Design review of a minibinder against a Morganellaceae Ig domain-containing protein

Target sequence: MMTTSFDGEYRKRDKNEDFGPLRLLKEIPKEVQAGRQPSYWVQMDFTGDDVFVLQGYMVFTSWSSQFGANEMATYSGELKVSDADTVDWLIEEVPVRSVSVNPSSLSVSVRKTDSFSVNVTPANATNKNYTVVSDKTSVATVSKVGHVVTVKGVAEGTANITVTTSDGNKTARCAVTVAA

Starting binder, 72 residues: QRLDRLRAFLVPSPFPDEDFLFFLLPLPNGQFVPMGIMSPDSRNTEEARRRMREAMRAMRGPFDELEERLRQ

The two are predicted to dock like this:
């Protein structure tokens, strides 16, 4: 069972309206007086990048404060898992934010190939898979290996190659001109 | 079972954040653990999880800034 104990200092600018240590000082006794456990949804990020986190309801088993003359006002808190069924150790998925292609336009001759690279942001996105489609396969066809898309010219004309991520359906396009 | 108490540094949000409280907890090994606590909500667990994830991601910058300051 995980228990986390910590100490901190009240700030001079803390406000009762803001959810913070001063509000907790008021709310925790109020919950106890009402016969309820002072339970809060908590996340702790153990890798510092929102990838390996603990989430769930935890209860304050203690909240105390010290107010002394000529001393900084301080608080001490202790959190314990309130219901194991609500607590998950998560490897959080990092969602795709955007996708881009480089270059964003190509000129290729009939029967020749050229390529562009696909970049998914952020670099640590969990699922970087994507699909690639030519809107005119009679003009240009495509294939991919890893982050590289190869474009083959089929006939004179223009085509757009659209990259679509599996996560979030983010899109980017490469404009292709095929010349004889 | 008595454990050393962790120091908790309050991390202010650059946005009005009436629903969340953020701490940065230094571990003895020199790592830092961002922690978010959400004001009580009668909504379902899935909504709480989603809101917390979004809030913690938005706090990436402030957490990073405080970590850098504390390492000095």
């Amino acid at each position: 069972m995980m228990t986390t104990s910590f100490d901190g200092e009240y700030r001079k600018r803390d406000k009762n309206e803001d959810f913070g240590p001063l509000r907790l000082l008021k709310e925790i006794p109020k919950e106890v007086q009402a016969g309820r456990q002072p339970s809060y949804w908590v996340q702790m990020d153990f890798t510092g990048d929102d990838v390996f986190v603990l989430q769930g309801y935890m209860v304050f088993t203690s909240w105390s404060s010290q107010f002394g003359a000529n001393e900084m006002a301080t608080y001490s808190g202790e959190l314990k898992v309130s219901d194991a069924d609500t607590v998950d150790w998560l490897i959080e998925e990092v969602p795709v934010r955007s996708v881009s292609v480089n270059p964003s336009s190509l000129s290729v001759s009939v029967r020749k190939t050229d390529s562009f690279s696909v970049n998914v942001t952020p670099a640590n996105a969990t699922n970087k898979n994507y699909t690639v489609v030519s809107d005119k396969t009679s003009v240009a066809t495509v294939s991919k290996v890893g982050h590289v898309v190869t474009v083959k010219g089929v006939a004179e004309g223009t085509a757009n190659i659209t990259v679509t991520t599996s996560d979030g359906n983010k899109t980017a396009r490469c404009a292709v001109t095929v010349a004889a | 079972q008595r454990l050393d108490r962790l120091r908790a540094f309050l991390v202010p949000s650059p946005f009005p954040d009436e629903d969340f409280l953020f701490f940065l907890l230094p571990l003895p090994n020199g790592q830092f653990v961002p922690m978010g606590i959400m004001s009580p909500d009668s909504r379902n667990t899935e909504e709480a999880r989603r809101r917390m994830r979004e809030a913690m991601r938005a706090m990436r910058g402030p957490f990073d800034e405080l970590e850098e300051r504390l390492r000095q």

The target, an Ig domain-containing protein from Morganellaceae, offers a site built mostly of strands. In the starting design, binder L6 and A8 pair through their backbone with target S5 and D7, while binder P34, G36 and M38 pair with target D45, Q43 and W41. Hydrophobic binder side chains cover target F6, F19, V42 and M44, and the binder's helix lies over target W41 and Q43. All structures and outcomes here come from computation, and none has been measured. Each trial mutates the parent sequence, meaning the best design up to that point, and is compared with it.

Trial 1 combines L to N at position 6 with G to W at position 36, and predicted affinity falls. Both are strand positions that hydrogen bond to the target backbone, L6 at target S5 and D7, and G36 at target Q43. The variant cannot be placed on the target with confidence. Tryptophan may crowd a space suited to glycine, and asparagine favors strands less than leucine does, but their effects cannot be separated. Both mutations are dropped.

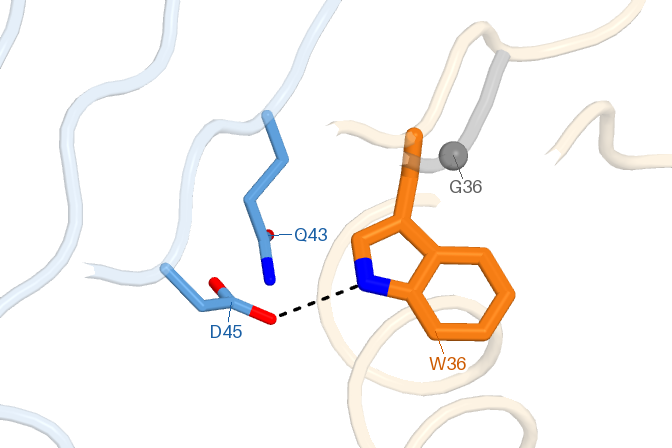
G to W at position 36 near target Q43 and D45, with the old side chain in gray, the new one in orange and target residues in blue. Here and below, any dashes link polar atoms that lie close in one sampled model; the description keeps to bonds found in a majority of the models.

Trial 2 changes A to R at position 8 and S to T at position 39, which is expected to reduce affinity. Binder A8 rests on target F6 and pairs with the backbone of target D7, whereas arginine holds no stable contact. In the loop, T39 still touches target F19 but loses the serine's hydrogen bond to target R23. Binder R5 and L6 also lose contacts, suggesting that the strand pairing loosens. Either mutation could be responsible, and neither is kept.

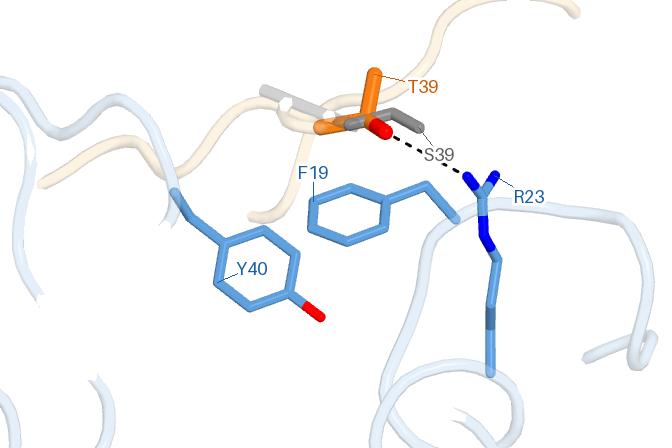
S to T at position 39, with target F19, R23 and Y40.

Trial 3 changes L to G at position 10, and predicted affinity drops. This strand leucine lies against target R11, and without it the binder has no reliable modelled position. Glycine removes the side chain and makes the backbone more flexible, either of which could unsettle the strand. The parent sequence keeps leucine.

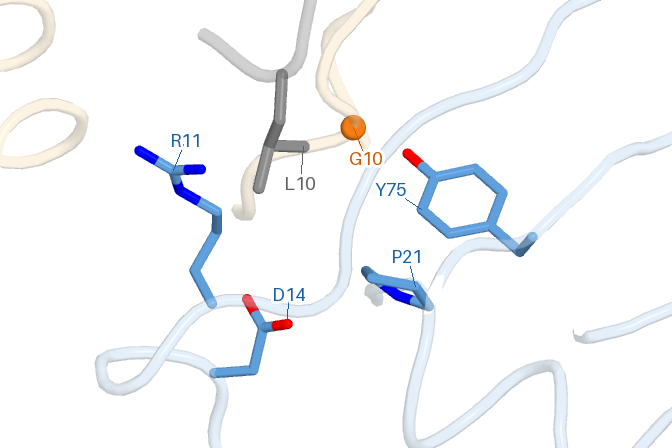
L to G at position 10, with target R11, D14, P21 and Y75.

In trial 4, L to R at position 27 and N to S at position 29 leave predicted affinity about the same. Neither loop residue has a lasting target contact beforehand. Afterward, R27 only grazes target F46 and S29 remains free. Binder R5 also loses its salt bridge to target D7, with no evident net cost. The mutations are set aside.

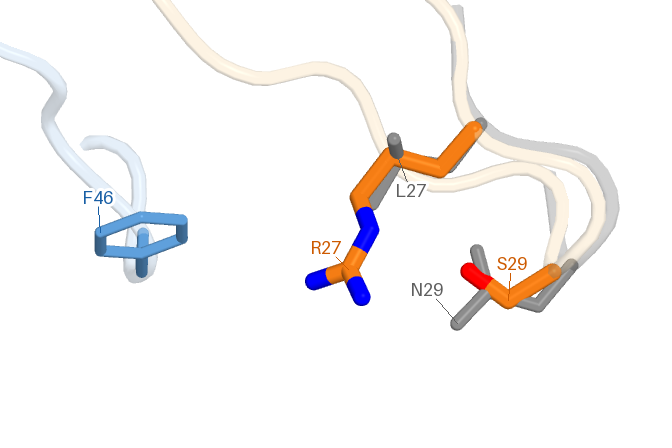
L to R at position 27 and N to S at position 29, with target F46.

With D to M at position 19 in trial 5, predicted affinity falls sharply. The aspartate, on a binder strand, only brushes target F19, yet the methionine variant yields no trustworthy model of the complex. So slight a contact does not explain so large a loss. The parent sequence stays as it is.

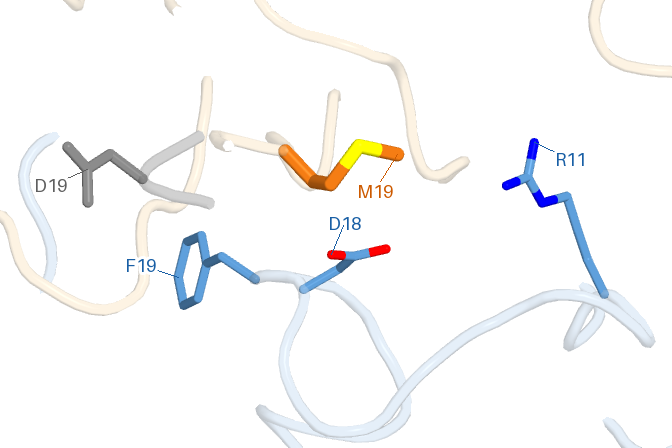
D to M at position 19, laid onto the earlier design's pose, with target R11, D18 and F19.

Trial 6 pairs D to E at position 17 with R to D at position 53, and little change in affinity is expected. Loop position 17 makes no steady contact in either form. On the helix, R53 forms a salt bridge with target E92, which aspartate gives up for marginal contact with target Q43 and Q55. That bridge appears dispensable, although binder R49 gains packing on target W41 and may compensate. Neither mutation is carried forward.

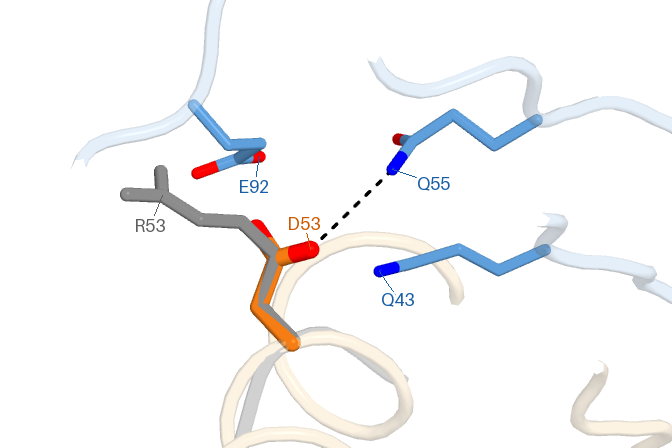
R to D at position 53, with the old binder laid onto the new pose, near target Q43, Q55 and E92.

Trial 7 changes L to W at position 6, and predicted affinity holds level. Tryptophan preserves the backbone hydrogen bonds to target S5 and D7 and adds packing against target T4, while binder P12 and R57 lose contacts elsewhere. Position 6 seems to have room for bulk and to contribute mainly through its backbone. Leucine stays.

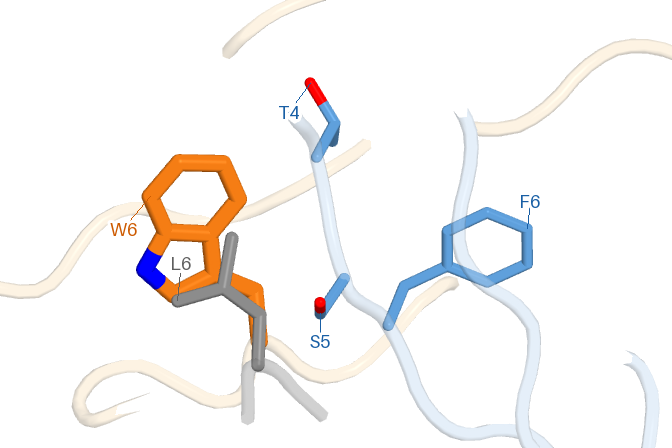
L to W at position 6, with target T4, S5 and F6.

Trial 8 introduces D to Q at position 19 and R to H at position 43, with no appreciable change in predicted affinity. Binder position 19 still skims target F19, and loop position 43 still skims target Y57. A negative charge at 19 is therefore not essential in this combination, which argues against charge loss alone as the explanation for trial 5. The pair is not retained.

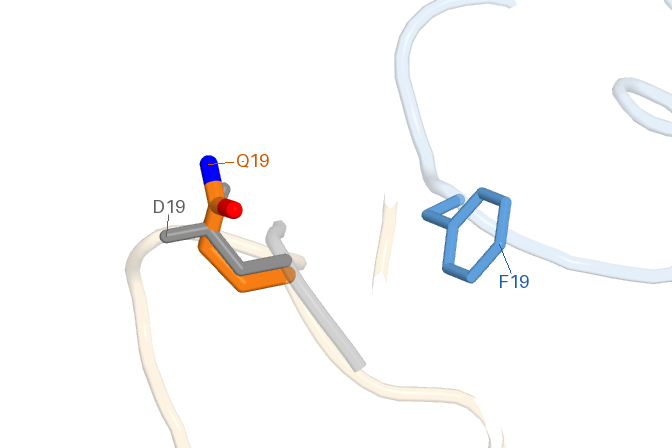
D to Q at position 19, with target F19.

In trial 9, F to N at position 32 is expected to enhance affinity. Both residues make only glancing contact with target D45 from a binder loop, so the contacts do not account for the gain. One possibility is that asparagine, which is polar and common in turns, suits the loop better than an underused aromatic ring. The variant becomes the parent sequence.

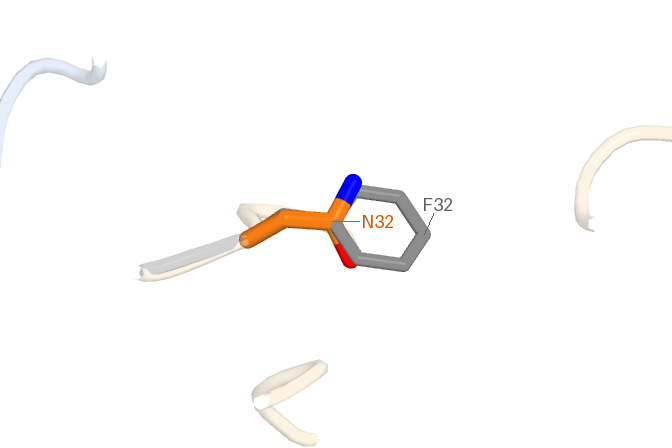
F to N at position 32, with no target residue close enough to be drawn.

Trial 10 makes R to H at position 5 and A to L at position 48, and predicted affinity is essentially unchanged. Histidine gives up the arginine's salt bridge to target D7 and hydrogen bonds through its backbone to target S5, while binder L3 begins pairing with target T3 and S5. On the helix, L48 keeps the contact with target W41 and reaches target Y57. Binder S42 and R60 lose contacts, so gains and losses may cancel. Neither mutation is adopted.

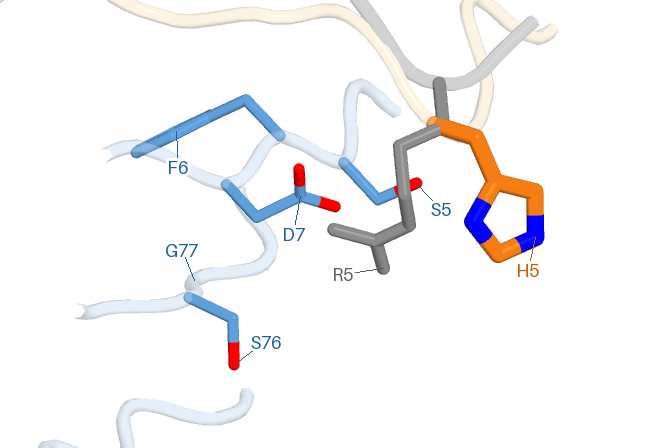
R to H at position 5, with target S5, F6 and D7.

Trial 11 combines D to M at position 19 with P to R at position 34, and predicted affinity rises. In the current parent's model, D19 packs against target F19 and forms a salt bridge with target R23, whereas methionine retains only a faint touch on F19. R34 preserves the backbone pairing with target D45 and shifts its packing from target D45 and G48 to T47. Binder N32 also gains a backbone hydrogen bond to target T47.

Replacing proline frees a backbone NH and may let the strand sit better, but this mutation is never tested alone. Methionine at 19, so costly in the predictions of trial 5, is tolerated alongside N32 and R34, so its effect appears to depend on context. Both mutations join the parent sequence.

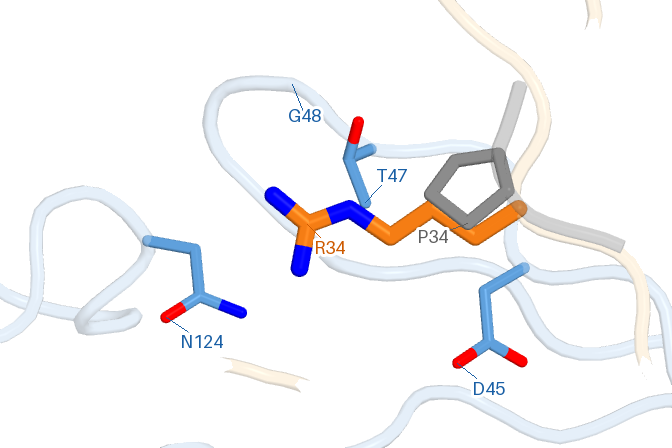
P to R at position 34, with target D45, T47 and G48.

In trial 12, L to F at position 21 and R to I at position 49 give about the same predicted affinity. On the strand, phenylalanine keeps the leucine's contacts with target F19, G20 and P21 and adds target L24. On the helix, isoleucine still covers target W41 and Q55 but loses hydrogen bonds to target Q55 and T86 and a salt bridge to target D88. Extra packing may offset the lost polar contacts, or both may matter little. The parent sequence is unchanged.

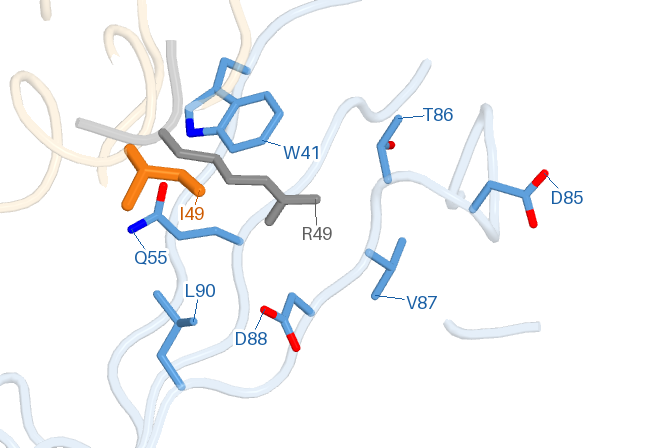
R to I at position 49, with target W41, Q55, T86 and D88.

Trial 13 tests Q to I at position 1 and F to V at position 20, and predicted affinity barely moves. Where glutamine hardly meets the target, I1 packs against target M2 and W89 and pairs with the backbone of target T3. Binder L3 gains pairing too, though binder R5 and M35 lose packing. Position 20 stays at the fringe of target F19. The extended pairing brings no net benefit here, and both mutations are discarded.

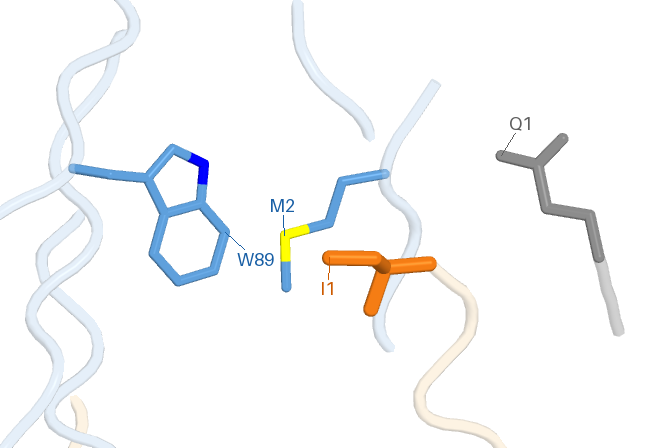
Q to I at position 1, with the old binder laid onto the new pose, near target M2 and W89.

Trial 14 changes Q to S at position 1 and L to N at position 10, with a neutral predicted effect on affinity. Serine loses the glutamine's faint contacts. N10 stays against target R11 but lets go of target P21, which binder F23 now touches. Set beside trial 3, this suggests that position 10 needs a side chain, though not necessarily a hydrophobic one. Neither mutation is kept.

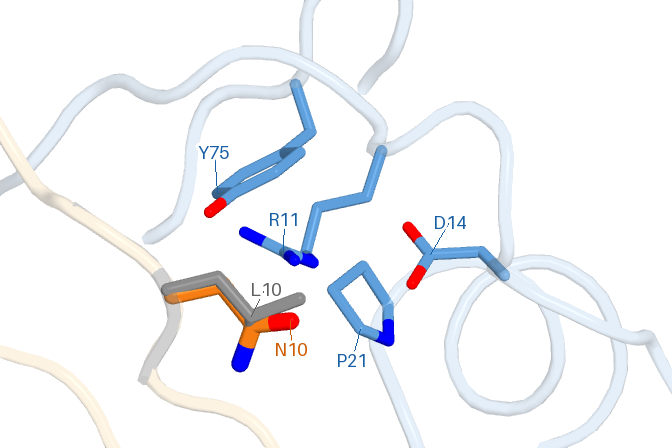
L to N at position 10, with target R11, D14, P21 and Y75.

For R to G at position 60 in trial 15, predicted affinity stays about where it is. The helix loses a salt bridge to target E92, and binder F23 and L25 lose packing on target F6. As in trial 6, a bridge to E92 seems to add little, perhaps because water competes for such charges. Arginine remains.

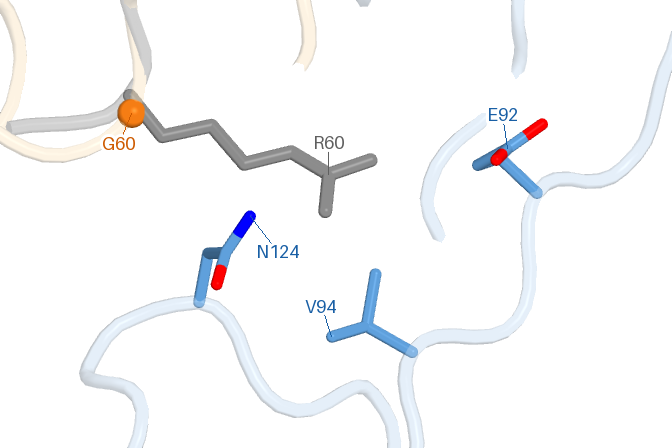
R to G at position 60, with target E92, V94 and N124.

Trial 16 brings R to L at position 5 and A to V at position 48, which together are expected to enhance affinity. Leucine trades the arginine's packing, hydrogen bond to target F6 and salt bridge to target D7 for a backbone hydrogen bond to target S5. Binder L3 now packs against target M2 and T4 and pairs with target T3. V48 rests on target W41, as alanine does.

A better seated N-terminus or a snugger fit on W41 could explain the gain. However, trials 10 and 13 also recruit binder L3 without a predicted benefit, so that alone is not sufficient. Both mutations enter the parent sequence.

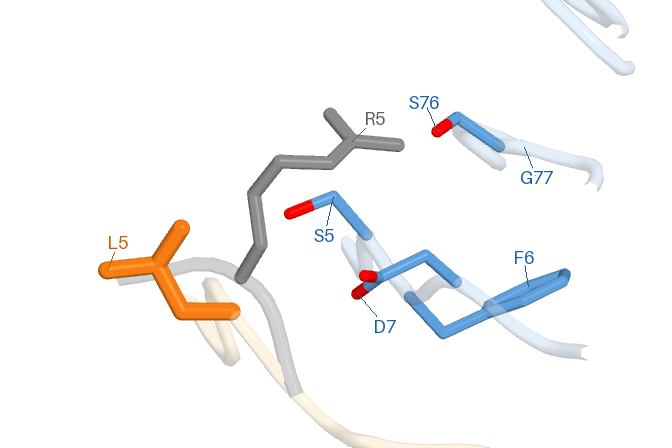
R to L at position 5, with target S5, F6 and D7.

Trial 17 applies L to G at position 10 to this parent sequence, and predicted affinity falls. Leucine here lies against target P21, while glycine makes no lasting contact. Binder I37 also loses target V42, and binder S39 loses target F19 and R23, suggesting that the disturbance spreads beyond the mutated strand. Leucine is retained.

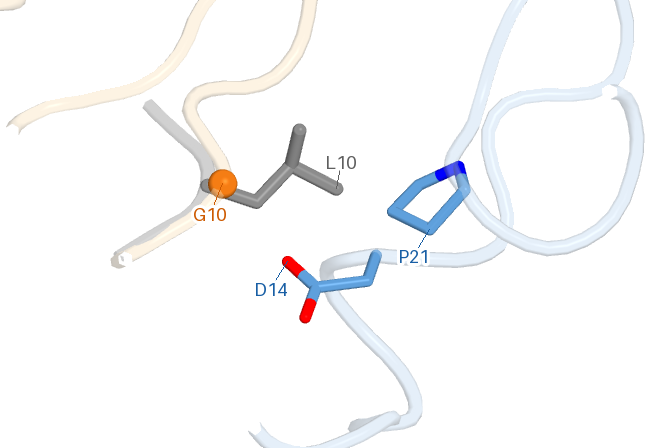
L to G at position 10, with target D14 and P21.

The best design overall comes from trial 16 and carries R to L at position 5, D to M at position 19, F to N at position 32, P to R at position 34 and A to V at position 48. Its predicted affinity is far higher than that of the starting design, and its interface is modelled with confidence.

Final sequence: QRLDLLRAFLVPSPFPDEMFLFFLLPLPNGQNVRMGIMSPDSRNTEEVRRRMREAMRAMRGPFDELEERLRQ

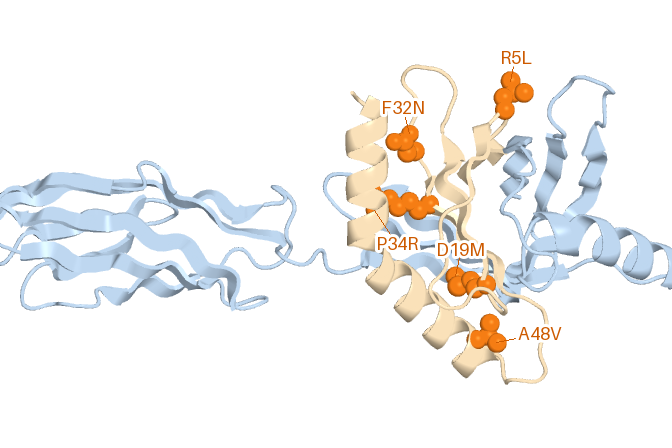
The final complex, with the target in pale blue, the binder in pale orange and side chains that differ from the start as orange spheres.

The predictions favor a binder that pairs with two target strands. Binder positions 1, 3, 6 and 8 follow the target from M1 to D7, while positions 34, 36 and 38 follow target D45, Q43 and W41. Hydrophobic side chains support this pairing: binder L3, V33, M35 and I37 together cover target F6, F19, Y40, V42, M44 and F46, and helix residues V48, M52 and M56 cover target W41 and Q43. Most of these are never mutated, so their importance is inferred from the modelled contacts.

The favored sequence has a polar asparagine at binder position 32, along with the pairs M19 with R34 and L5 with V48, which are best carried over together. Position 10 needs a side chain, with leucine or asparagine acceptable, and position 6 accepts leucine or tryptophan. Small residues at 8 and 36 and serine at 39, which hydrogen bonds to target R23, are the cautious choices, since replacing them in paired mutations lowers predicted affinity. Salt bridges to target D7, D88 and E92 appear negotiable. The predictions argue against glycine at position 10, against methionine at 19 in the otherwise unchanged starting sequence, and against assuming that more contacts mean tighter binding.